How a Helical Minibinder Meets a Charged and Greasy Protein Surface

How does a small protein hold a surface that is greasy in one place and charged in the next? The target is a DUF6894 domain-containing protein from Methylobacterium, and the site in question poses that problem. Its helices offer arginines and a glutamate beside exposed hydrophobic side chains. A neighbouring loop is crowded with aspartates, yet has small nonpolar residues among them. A binder must bury the greasy parts without leaving a charge unpaired or facing its own kind.

Target sequence: MPRYFFDVHDGVDAIDDAGQDLPDLPAAEAEAVRIAGNFATRPAMLGAEGGALVVVVRNAPDCVALKVRLVFNIDKPWKRQRVPVASTA

The binder is a 92-residue minibinder made of helices. Its fourth helix supplies most of the contacts, and its first helix supplies several more.

Starting binder sequence: SNSSKFSGKDYVENAIELLMKVFKADNEEELEKKIANKVKNMSDKEIKELAKKYSKQAILNLGITDKKEKERDYRDFFYIFLFLFKKIKAAQ

A model of the two together, with the target as the first chain:
């Protein structure tokens, strides 16, 4: 089973030196999304109006297999009346 | 007999709950101030050690015993504590 390493970056390096055996790259992607998603359950502690972080998945010491970038925004409609609606991208 | 409950996949919520108990804070604003006072003079290395300490405590408090799950949950808690402490220090 391939071994994957999950580093979390947001100005501080949280380097995974233990790694985790997972069957394939889709499983590693799902794990990286799960790790990033942990930060979305209480966004106020991570940033009053939102935040961003990157989970870097490595399949070797210097080999990045993929990255998961979590970007979230906290929109509080009761604080805003109306804003021009931009076209969806 | 305990009132704490790990809700499965809510690592951040459990981390905050632990910190509320440790710092004797009743809300997130009070907690943030107490953490800031603790970490404002800490180096990045000291903050990492603090995050390791609370990660171990979280594992113990939640009664996580499976070796593979313990290693994963420890890693997840470590990232969360480290990130929280870093963000709070940077906001000073």
């Amino acid at each position: 089973m391939p071994r994957y390493f999950f580093d979390v970056h947001d100005g501080v390096d949280a380097i995974d030196d233990a790694g985790q055996d997972l069957p394939d790259l889709p499983a590693a992607e799902a794990e990286a999304v799960r790790i990033a998603g942990n930060f979305a359950t209480r966004p106020a502690m991570l940033g009053a109006e939102g935040g961003a972080l990157v989970v870097v998945v490595r399949n070797a010491p210097d080999c990045v297999a993929l990255k998961v970038r979590l970007v979230f925004n906290i929109d509080k409609p009761w604080k805003r009346q109306r804003v021009p609606v931009a076209s969806t991208a | 007999s305990n009132s704490s409950k790990f809700s499965g996949k809510d690592y951040v919520e459990n981390a905050i709950e632990l910190l509320m108990k440790v710092f004797k804070a009743d809300n997130e604003e009070e907690l943030e101030k107490k953490i800031a006072n603790k970490v404002k003079n800490m180096s990045d290395k000291e903050i990492k050690e603090l995050a390791k300490k609370y990660s171990k405590q979280a594992i113990l408090n939640l009664g996580i015993t499976d070796k593979k799950e313990k290693e994963r949950d420890y890693r997840d808690f470590f990232y969360i504590f480290l990130f929280l402490f870093k963000k709070i220090k940077a906001a000073q």

Both the structures and the outcomes here are computed, not measured, so read every effect on binding as a forecast from a model. The starting design is the first current lead, and each step is compared with the lead at that moment.

What happens if a helix residue with two polar partners becomes a proline? The first step is Asp76 to Pro, in binder helix 4. Asp76 forms a salt bridge with target Arg34 and a hydrogen bond with target Asn38.

Prediction: the mutation is predicted to destabilize the complex strongly, and the lead stays. The model gives no reliable placement for Pro76. Proline has no charge to offer Arg34 and tends to disrupt a helix, which probably explains the loss.

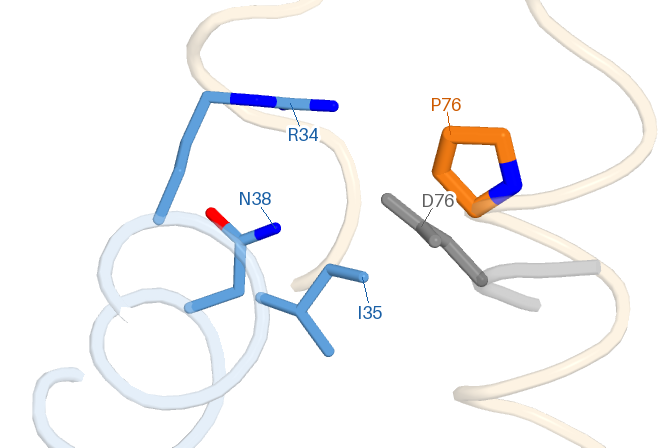
Asp76 to Pro, with the old side chain in gray, the new one in orange and target residues Arg34, Ile35 and Asn38 in blue. Here and below, any dashes link polar atoms that lie close in one sampled model; the description keeps to bonds found in a majority of the models.

Can lysine replace both a glutamate and an arginine? The next step joins Glu28 to Lys and Arg75 to Lys. Binder Glu28 pairs with target Arg42. Binder Arg75 hydrogen-bonds to target Gln20 and pairs with target Glu31, though it also lies near the like-charged Arg34.

Prediction: predicted affinity decreases, so the lead is unchanged. Lys75 finds a salt bridge with target Asp16 and a hydrogen bond to the backbone of Gly19, but Lys28 holds no stable contact. Placing a positive charge near Arg42 is a likely cost, although the pair cannot be separated.

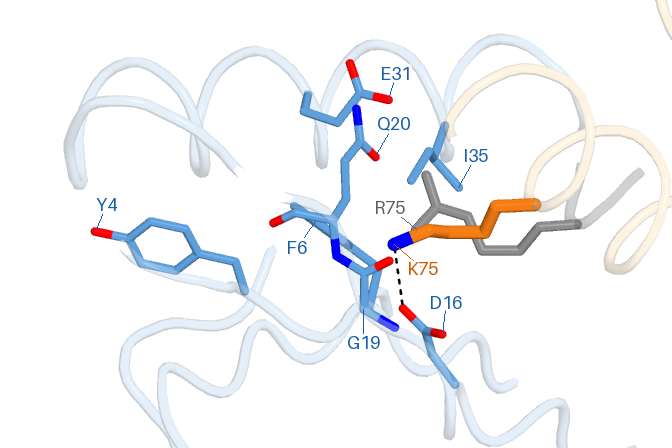
Arg75 to Lys, shown with target Tyr4, Phe6, Asp16, Gly19, Gln20, Glu31 and Ile35.

Does helix 4 need its long side chains? This step combines Lys48 to Pro, Arg75 to Asn and Leu82 to Ala. Lys48, in helix 3, has no stable target contact. Arg75 has the polar contacts just described, and Leu82 packs against target Ala14.

Prediction: the trio is predicted to destabilize the complex by a wide margin, and the lead holds. None of the new residues is placed reliably. Asparagine is shorter than arginine and uncharged, so a lost pairing with Glu31 may contribute, but no single mutation can be blamed.

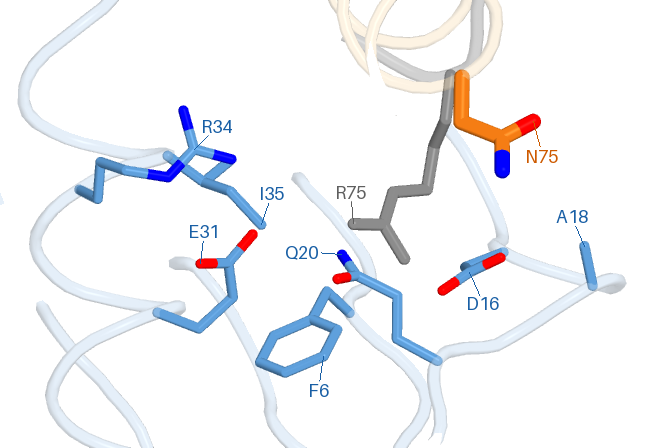
Arg75 to Asn, shown with target Phe6, Asp16, Ala18, Gln20, Glu31, Arg34 and Ile35.

How much polarity will the greasy contacts accept? Three mutations arrive together: Ile16 to Ser, Phe83 to Tyr and Leu84 to Phe. Ile16 packs on target Arg42 and Met45, Phe83 on Asp10, Phe39 and Leu46, and Leu84 on Met45.

Prediction: predicted affinity decreases, and the lead remains. The new contacts are too uncertain to read. Serine is smaller and more polar than isoleucine, so weaker packing near Met45 is a reasonable suspicion, not an isolated cause.

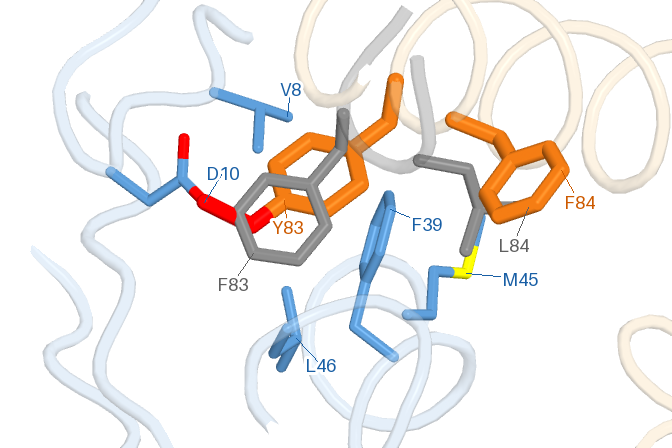
Phe83 to Tyr and Leu84 to Phe, shown with target Val8, Asp10, Phe39, Met45 and Leu46.

What if tyrosine enters at 83 while another tyrosine leaves? The step is Tyr11 to His with Phe83 to Tyr. Tyr11, at the start of helix 1, packs on target Asn38, while Phe83 covers Asp10, Phe39 and Leu46.

Prediction: the pair is predicted to destabilize the complex, leaving the lead in place. Neither new side chain has a dependable position. Tyrosine's added hydroxyl may suit the greasy side of this site poorly, but histidine could equally be responsible.

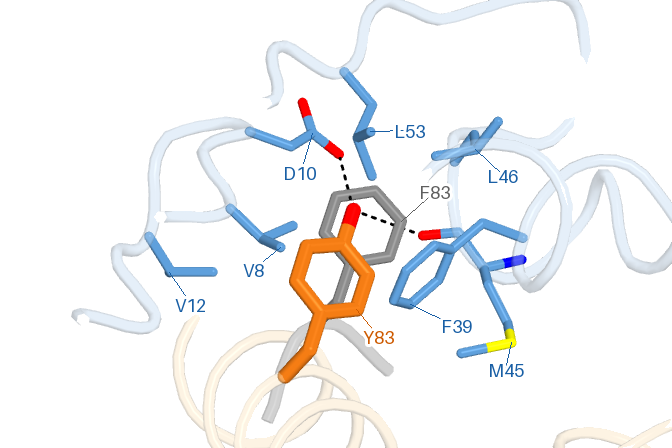
Phe83 to Tyr, shown with target Val8, Asp10, Val12, Phe39, Met45, Leu46 and Leu53.

Can charges be exchanged around the edge? Here Glu28 becomes Arg, Leu84 becomes Gln and Lys87 becomes Glu. Glu28 pairs with target Arg42, Leu84 packs on Met45, and Lys87 only grazes Asp10 and Leu46.

Prediction: predicted affinity decreases, and the lead does not move. No new contact can be read with confidence. Two of the mutations bring like charges together, Arg28 near Arg42 and Glu87 near Asp10, and that repulsion probably hurts.

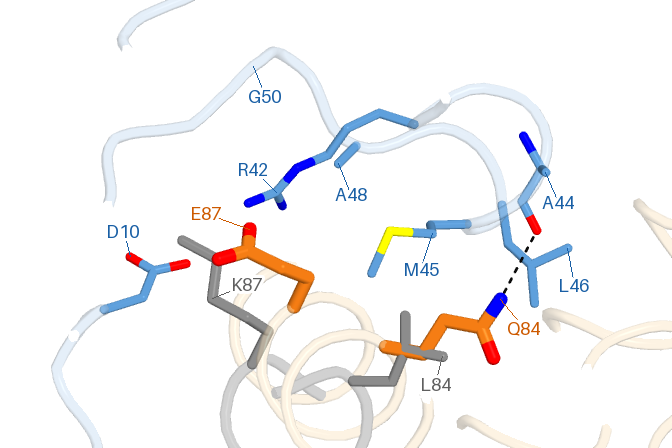
Leu84 to Gln and Lys87 to Glu, shown with target Asp10, Arg42, Ala44, Met45, Leu46, Ala48 and Gly50.

What does Arg75 contribute when it is tested alone? The mutation is Arg75 to Thr. It removes the residue that reaches target Gln20 and Glu31 while sitting close to Arg34.

Prediction: this single mutation is predicted to destabilize the complex severely, so the lead stands. Thr75 has no trustworthy pose. Threonine is short and neutral, so it cannot replace the charge pairing with Glu31, a likely reason in this version of the binder.

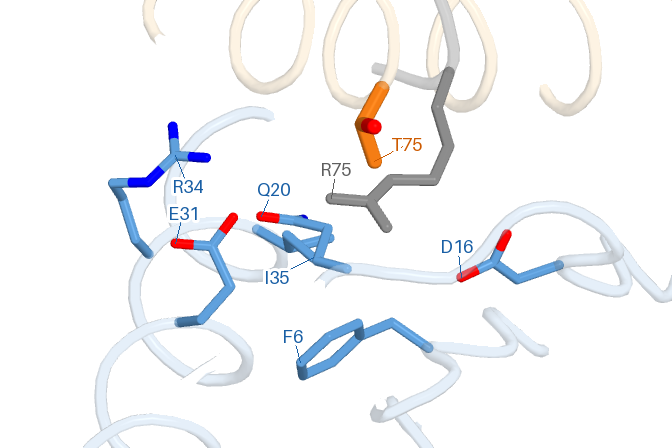
Arg75 to Thr, shown with target Phe6, Asp16, Gln20, Glu31, Arg34 and Ile35.

Could proline be tolerated where helix 1 begins? The mutation is Tyr11 to Pro, replacing the aromatic ring that packs on target Asn38.

Prediction: predicted affinity increases, and the Pro11 design becomes the current lead. Pro11 merely brushes Asn38. Phe83 now also packs on Val8, while Asp76 loses its hydrogen bond to Asn38 and Ile80 its packing on Phe39. These contacts do not account for the gain. Proline often suits the first turn of a helix, so a steadier binder is one possible explanation.

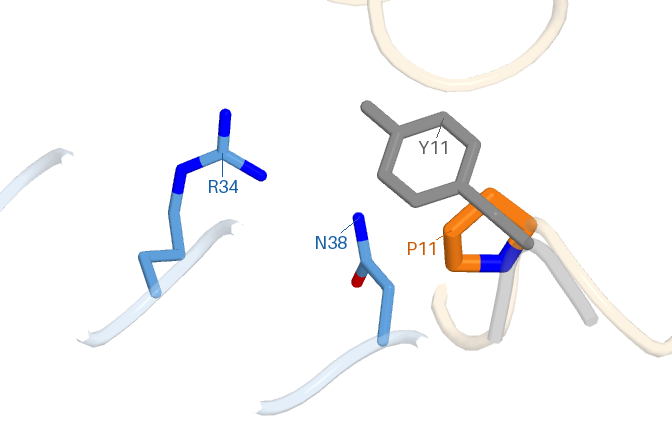
Tyr11 to Pro, shown with target Arg34 and Asn38.

Can an aromatic ring stand in for Arg72? In the new lead, Glu32 becomes Ala, Arg72 becomes Tyr and Leu82 becomes Ile. Glu32 has no stable contact. Arg72 pairs with target Glu31 and packs on Arg34, despite their like charges, and Leu82 packs on Ala14.

Prediction: the set is predicted to destabilize the complex greatly, and the Pro11 lead is kept. The new side chains are not placed confidently. Tyrosine lacks the positive charge that pairs with Glu31, a plausible loss, but the three effects remain tangled.

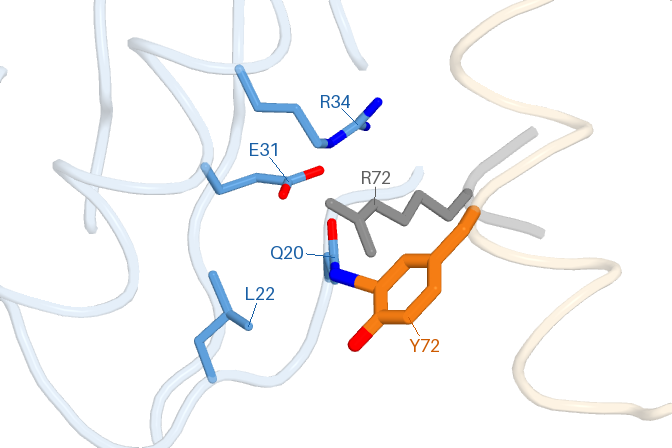
Arg72 to Tyr, shown with target Gln20, Leu22, Glu31 and Arg34.

Will tyrosine at 83 do better from this lead? It is paired with Lys48 to Pro. Lys48 has no stable contact, while Phe83 packs on target Val8, His9, Asp10, Val12, Ala14 and Phe39.

Prediction: predicted affinity decreases sharply, and the lead is retained. Tyr83 hydrogen-bonds to Asp10 and packs on Asp10, Val12, Phe39, Met45 and Leu46. Meanwhile, Arg75 loses its contacts with Gln20 and Glu31. One new hydrogen bond probably does not repay that loss, whichever mutation causes it.

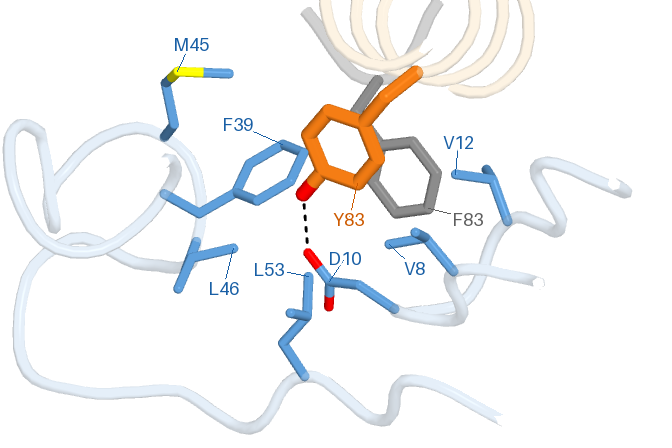
Phe83 to Tyr in the Pro11 design, shown with target Val8, Asp10, Val12, Phe39, Met45, Leu46 and Leu53.

What if both aromatic residues on this face shrink? The step is Tyr79 to Asn with Phe83 to Ile. Tyr79 hydrogen-bonds to the backbone of target Phe6 and packs on Val8 and Ala14. Phe83 has the broad packing just described.

Prediction: the pair is predicted to stabilize the complex by a large margin and becomes the current lead. Ile83 packs on Val8, Val12, Asp13, Ala14 and Phe39, while Asn79 makes only light contact. Binder Val12 shifts toward Thr41 and Pro43, and Glu28 loses Arg42. A compact, greasy side chain may fit better at 83, but the pair was not split.

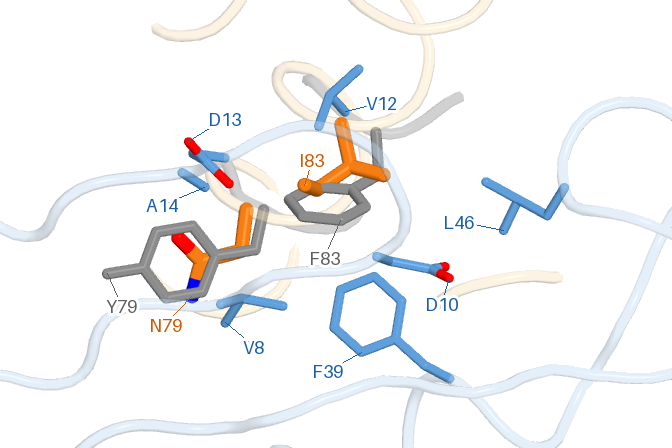
Tyr79 to Asn and Phe83 to Ile, shown with target Val8, Asp10, Val12, Asp13, Ala14, Phe39 and Leu46.

Is the smaller residue at 83 worth keeping? Phenylalanine returns there, alongside Glu32 to Leu and Lys86 to Gln. Ile83 has the contacts above, Glu32 packs on target Met45, and Lys86 packs on Val12 and hydrogen-bonds to the backbone of Asp13.

Prediction: predicted affinity decreases, and the Ile83 lead survives. Phe83 packs on Val8, Asp10, Val12 and Phe39. Leu32 still meets Met45, but Gln86 keeps only Val12. The lost hydrogen bond is one likely cost among several changes.

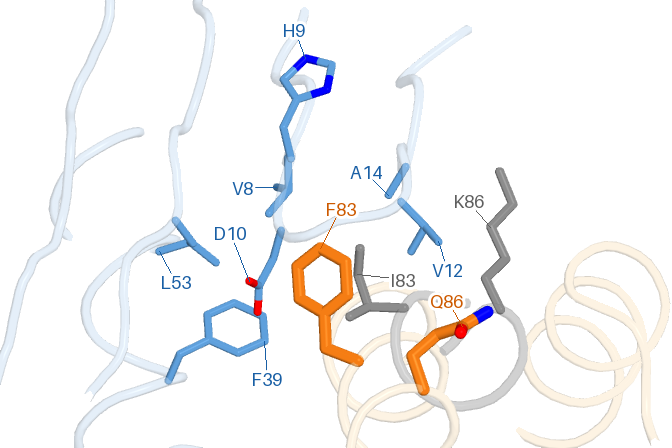
Ile83 to Phe and Lys86 to Gln, shown with target Val8, His9, Asp10, Val12, Ala14, Phe39 and Leu53.

Could a still larger ring gain more surface? Ile83 becomes Trp and Arg72 becomes Gln. Ile83 packs on the Val8, Val12 and Ala14 side of the site, and Arg72 packs on target Arg34.

Prediction: the combination is predicted to destabilize the complex heavily, so the lead persists. Gln72 still packs on Arg34, but Trp83 meets Asp10, Phe39, Met45 and Leu46 instead of Val8, Val12 and Ala14. Tryptophan is probably too bulky to sit where isoleucine did.

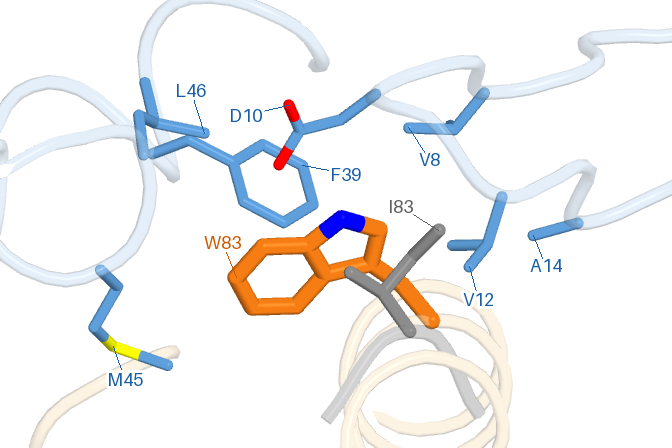
Ile83 to Trp, shown with target Val8, Asp10, Val12, Ala14, Phe39, Met45 and Leu46.

Can charge lost in one place be recovered in another? The step joins Asn79 to Lys, Leu84 to Phe and Lys87 to Gln. Asn79 touches its neighbours lightly, and Leu84 packs on target Met45 and Leu46. Lys87 forms a salt bridge with Asp10 and a hydrogen bond to its backbone.

Prediction: predicted affinity is essentially unchanged, and the lead is not replaced. Lys79 gains a salt bridge with Asp16 and a hydrogen bond to the backbone of Phe6. Phe84 keeps both partners, while Gln87 keeps the backbone hydrogen bond but loses the salt bridge. Gains and losses may roughly cancel.

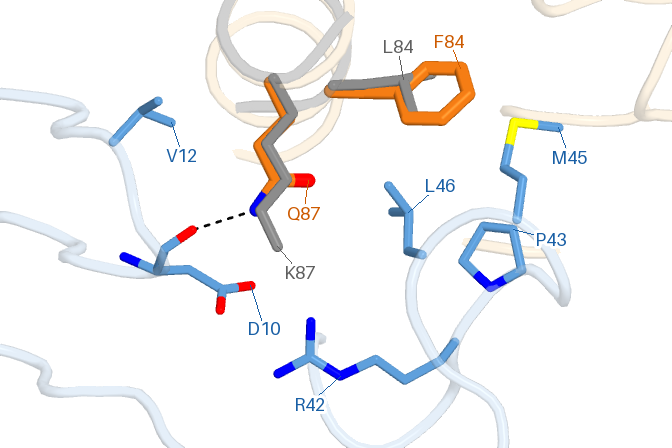
Leu84 to Phe and Lys87 to Gln, shown with target Asp10, Val12, Arg42, Pro43, Met45 and Leu46.

Does the contact with Ala14 need a greasy partner? The single mutation is Leu82 to His, at the residue that packs on this small target side chain.

Prediction: the mutation is predicted to destabilize the complex badly, and the lead endures. His82 still packs on Ala14, while binder Val12 moves from Thr41 and Pro43 to Arg42 and Met45. Histidine is more polar than leucine, a likely disadvantage against alanine.

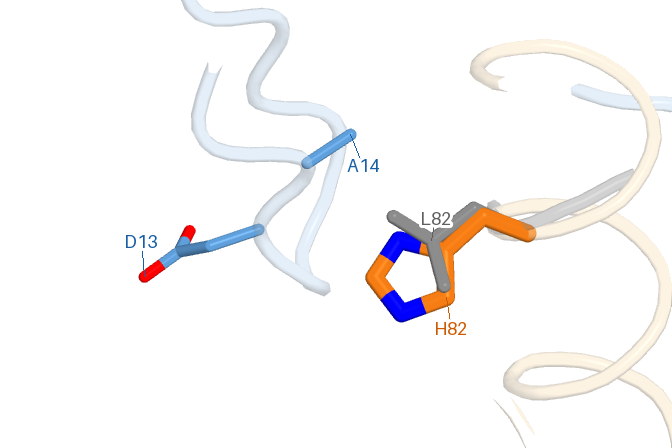
Leu82 to His, shown with target Asp13 and Ala14.

Can aromatic surface replace the charge of Lys87? The mutation is Lys87 to Tyr. Lys87 pairs with target Asp10, hydrogen-bonds to its backbone and packs on Val12 and Leu46, though it lies near Arg42.

Prediction: predicted affinity falls steeply, and the lead carries on. Tyr87 makes only faint contact with Val12, Met45, Leu46 and Gly47. Without a positive charge it cannot form the salt bridge with Asp10, which is the likeliest reason.

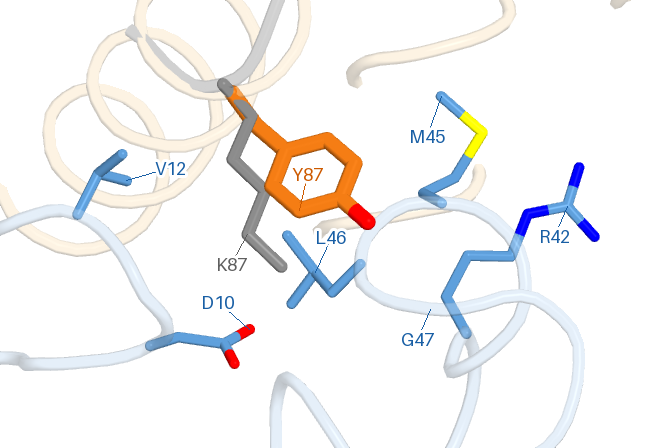
Lys87 to Tyr, shown with target Asp10, Val12, Arg42, Met45, Leu46 and Gly47.

Do shorter side chains at 75 and 82 behave differently in this lead? They come as Arg75 to Asn and Leu82 to Ala, with Asn27 to Ser in a loop. Asn27 has no stable contact. Arg75 now hydrogen-bonds to target Gln20 and the backbone of Gly19, and Leu82 packs on Ala14.

Prediction: the trio is predicted to stabilize the complex and becomes the current lead. Asn75 lightly touches Phe6, Asp16 and Gln20, and Ala82 still packs on Ala14. Val12 turns toward Asn38 and Arg42, and Glu28 regains its salt bridge with Arg42. That restored charge pair may help, but the contacts do not show which mutation matters.

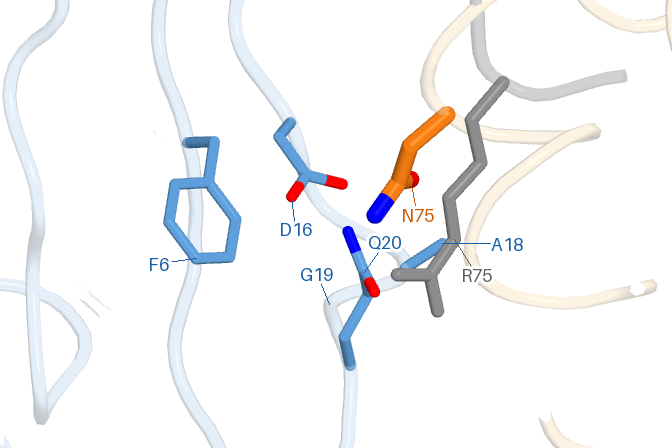
Arg75 to Asn, shown with target Phe6, Asp16, Ala18, Gly19 and Gln20.

This lead is the overall best, with a predicted affinity far above that of the starting design.

Final binder sequence: SNSSKFSGKDPVENAIELLMKVFKADSEEELEKKIANKVKNMSDKEIKELAKKYSKQAILNLGITDKKEKERDYNDFFNIFAILFKKIKAAQ

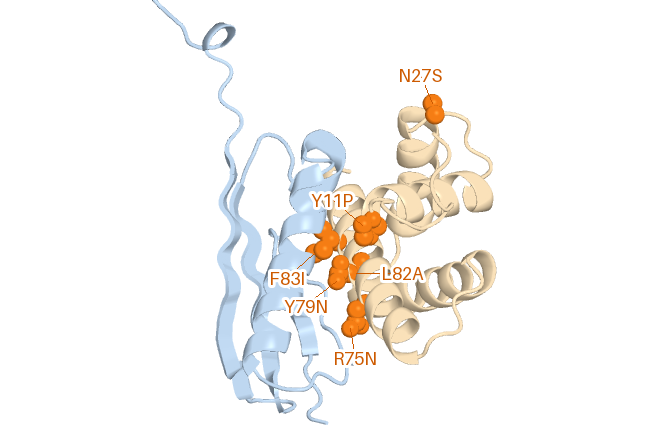
The whole final complex, with the target in pale blue, the binder in pale orange and the side chains that differ from the start as orange spheres.

What, then, does this target want from a binder? The predictions favor a compact, greasy residue at binder 83, against target Val8, Val12, Ala14 and Phe39. Isoleucine is in the best design, while every step that brought in tyrosine, tryptophan or a returning phenylalanine lost ground, always with other mutations present. At 82, a small nonpolar residue suits Ala14. Alanine works in the final setting, and histidine is a clear risk.

Charge should oppose charge. Keep Asp76 facing Arg34 and Asn38, and avoid proline there. Keep Lys87 near Asp10, since tyrosine alone costs much, although glutamine was tolerated in one combination. Glu28 suits Arg42, and both steps that made it positive did worse, but never in isolation. Arg72 and Lys86 also look worth keeping, on similarly mixed evidence.

Some positions depend on their surroundings. Threonine at 75 is costly in the starting design, yet asparagine belongs to the best one. Proline is favored at 11, where helix 1 begins, but both steps with proline at 48 did badly. The predictions therefore favor matching greasy surface with compact greasy side chains, pairing opposite charges, and testing again whenever the lead changes.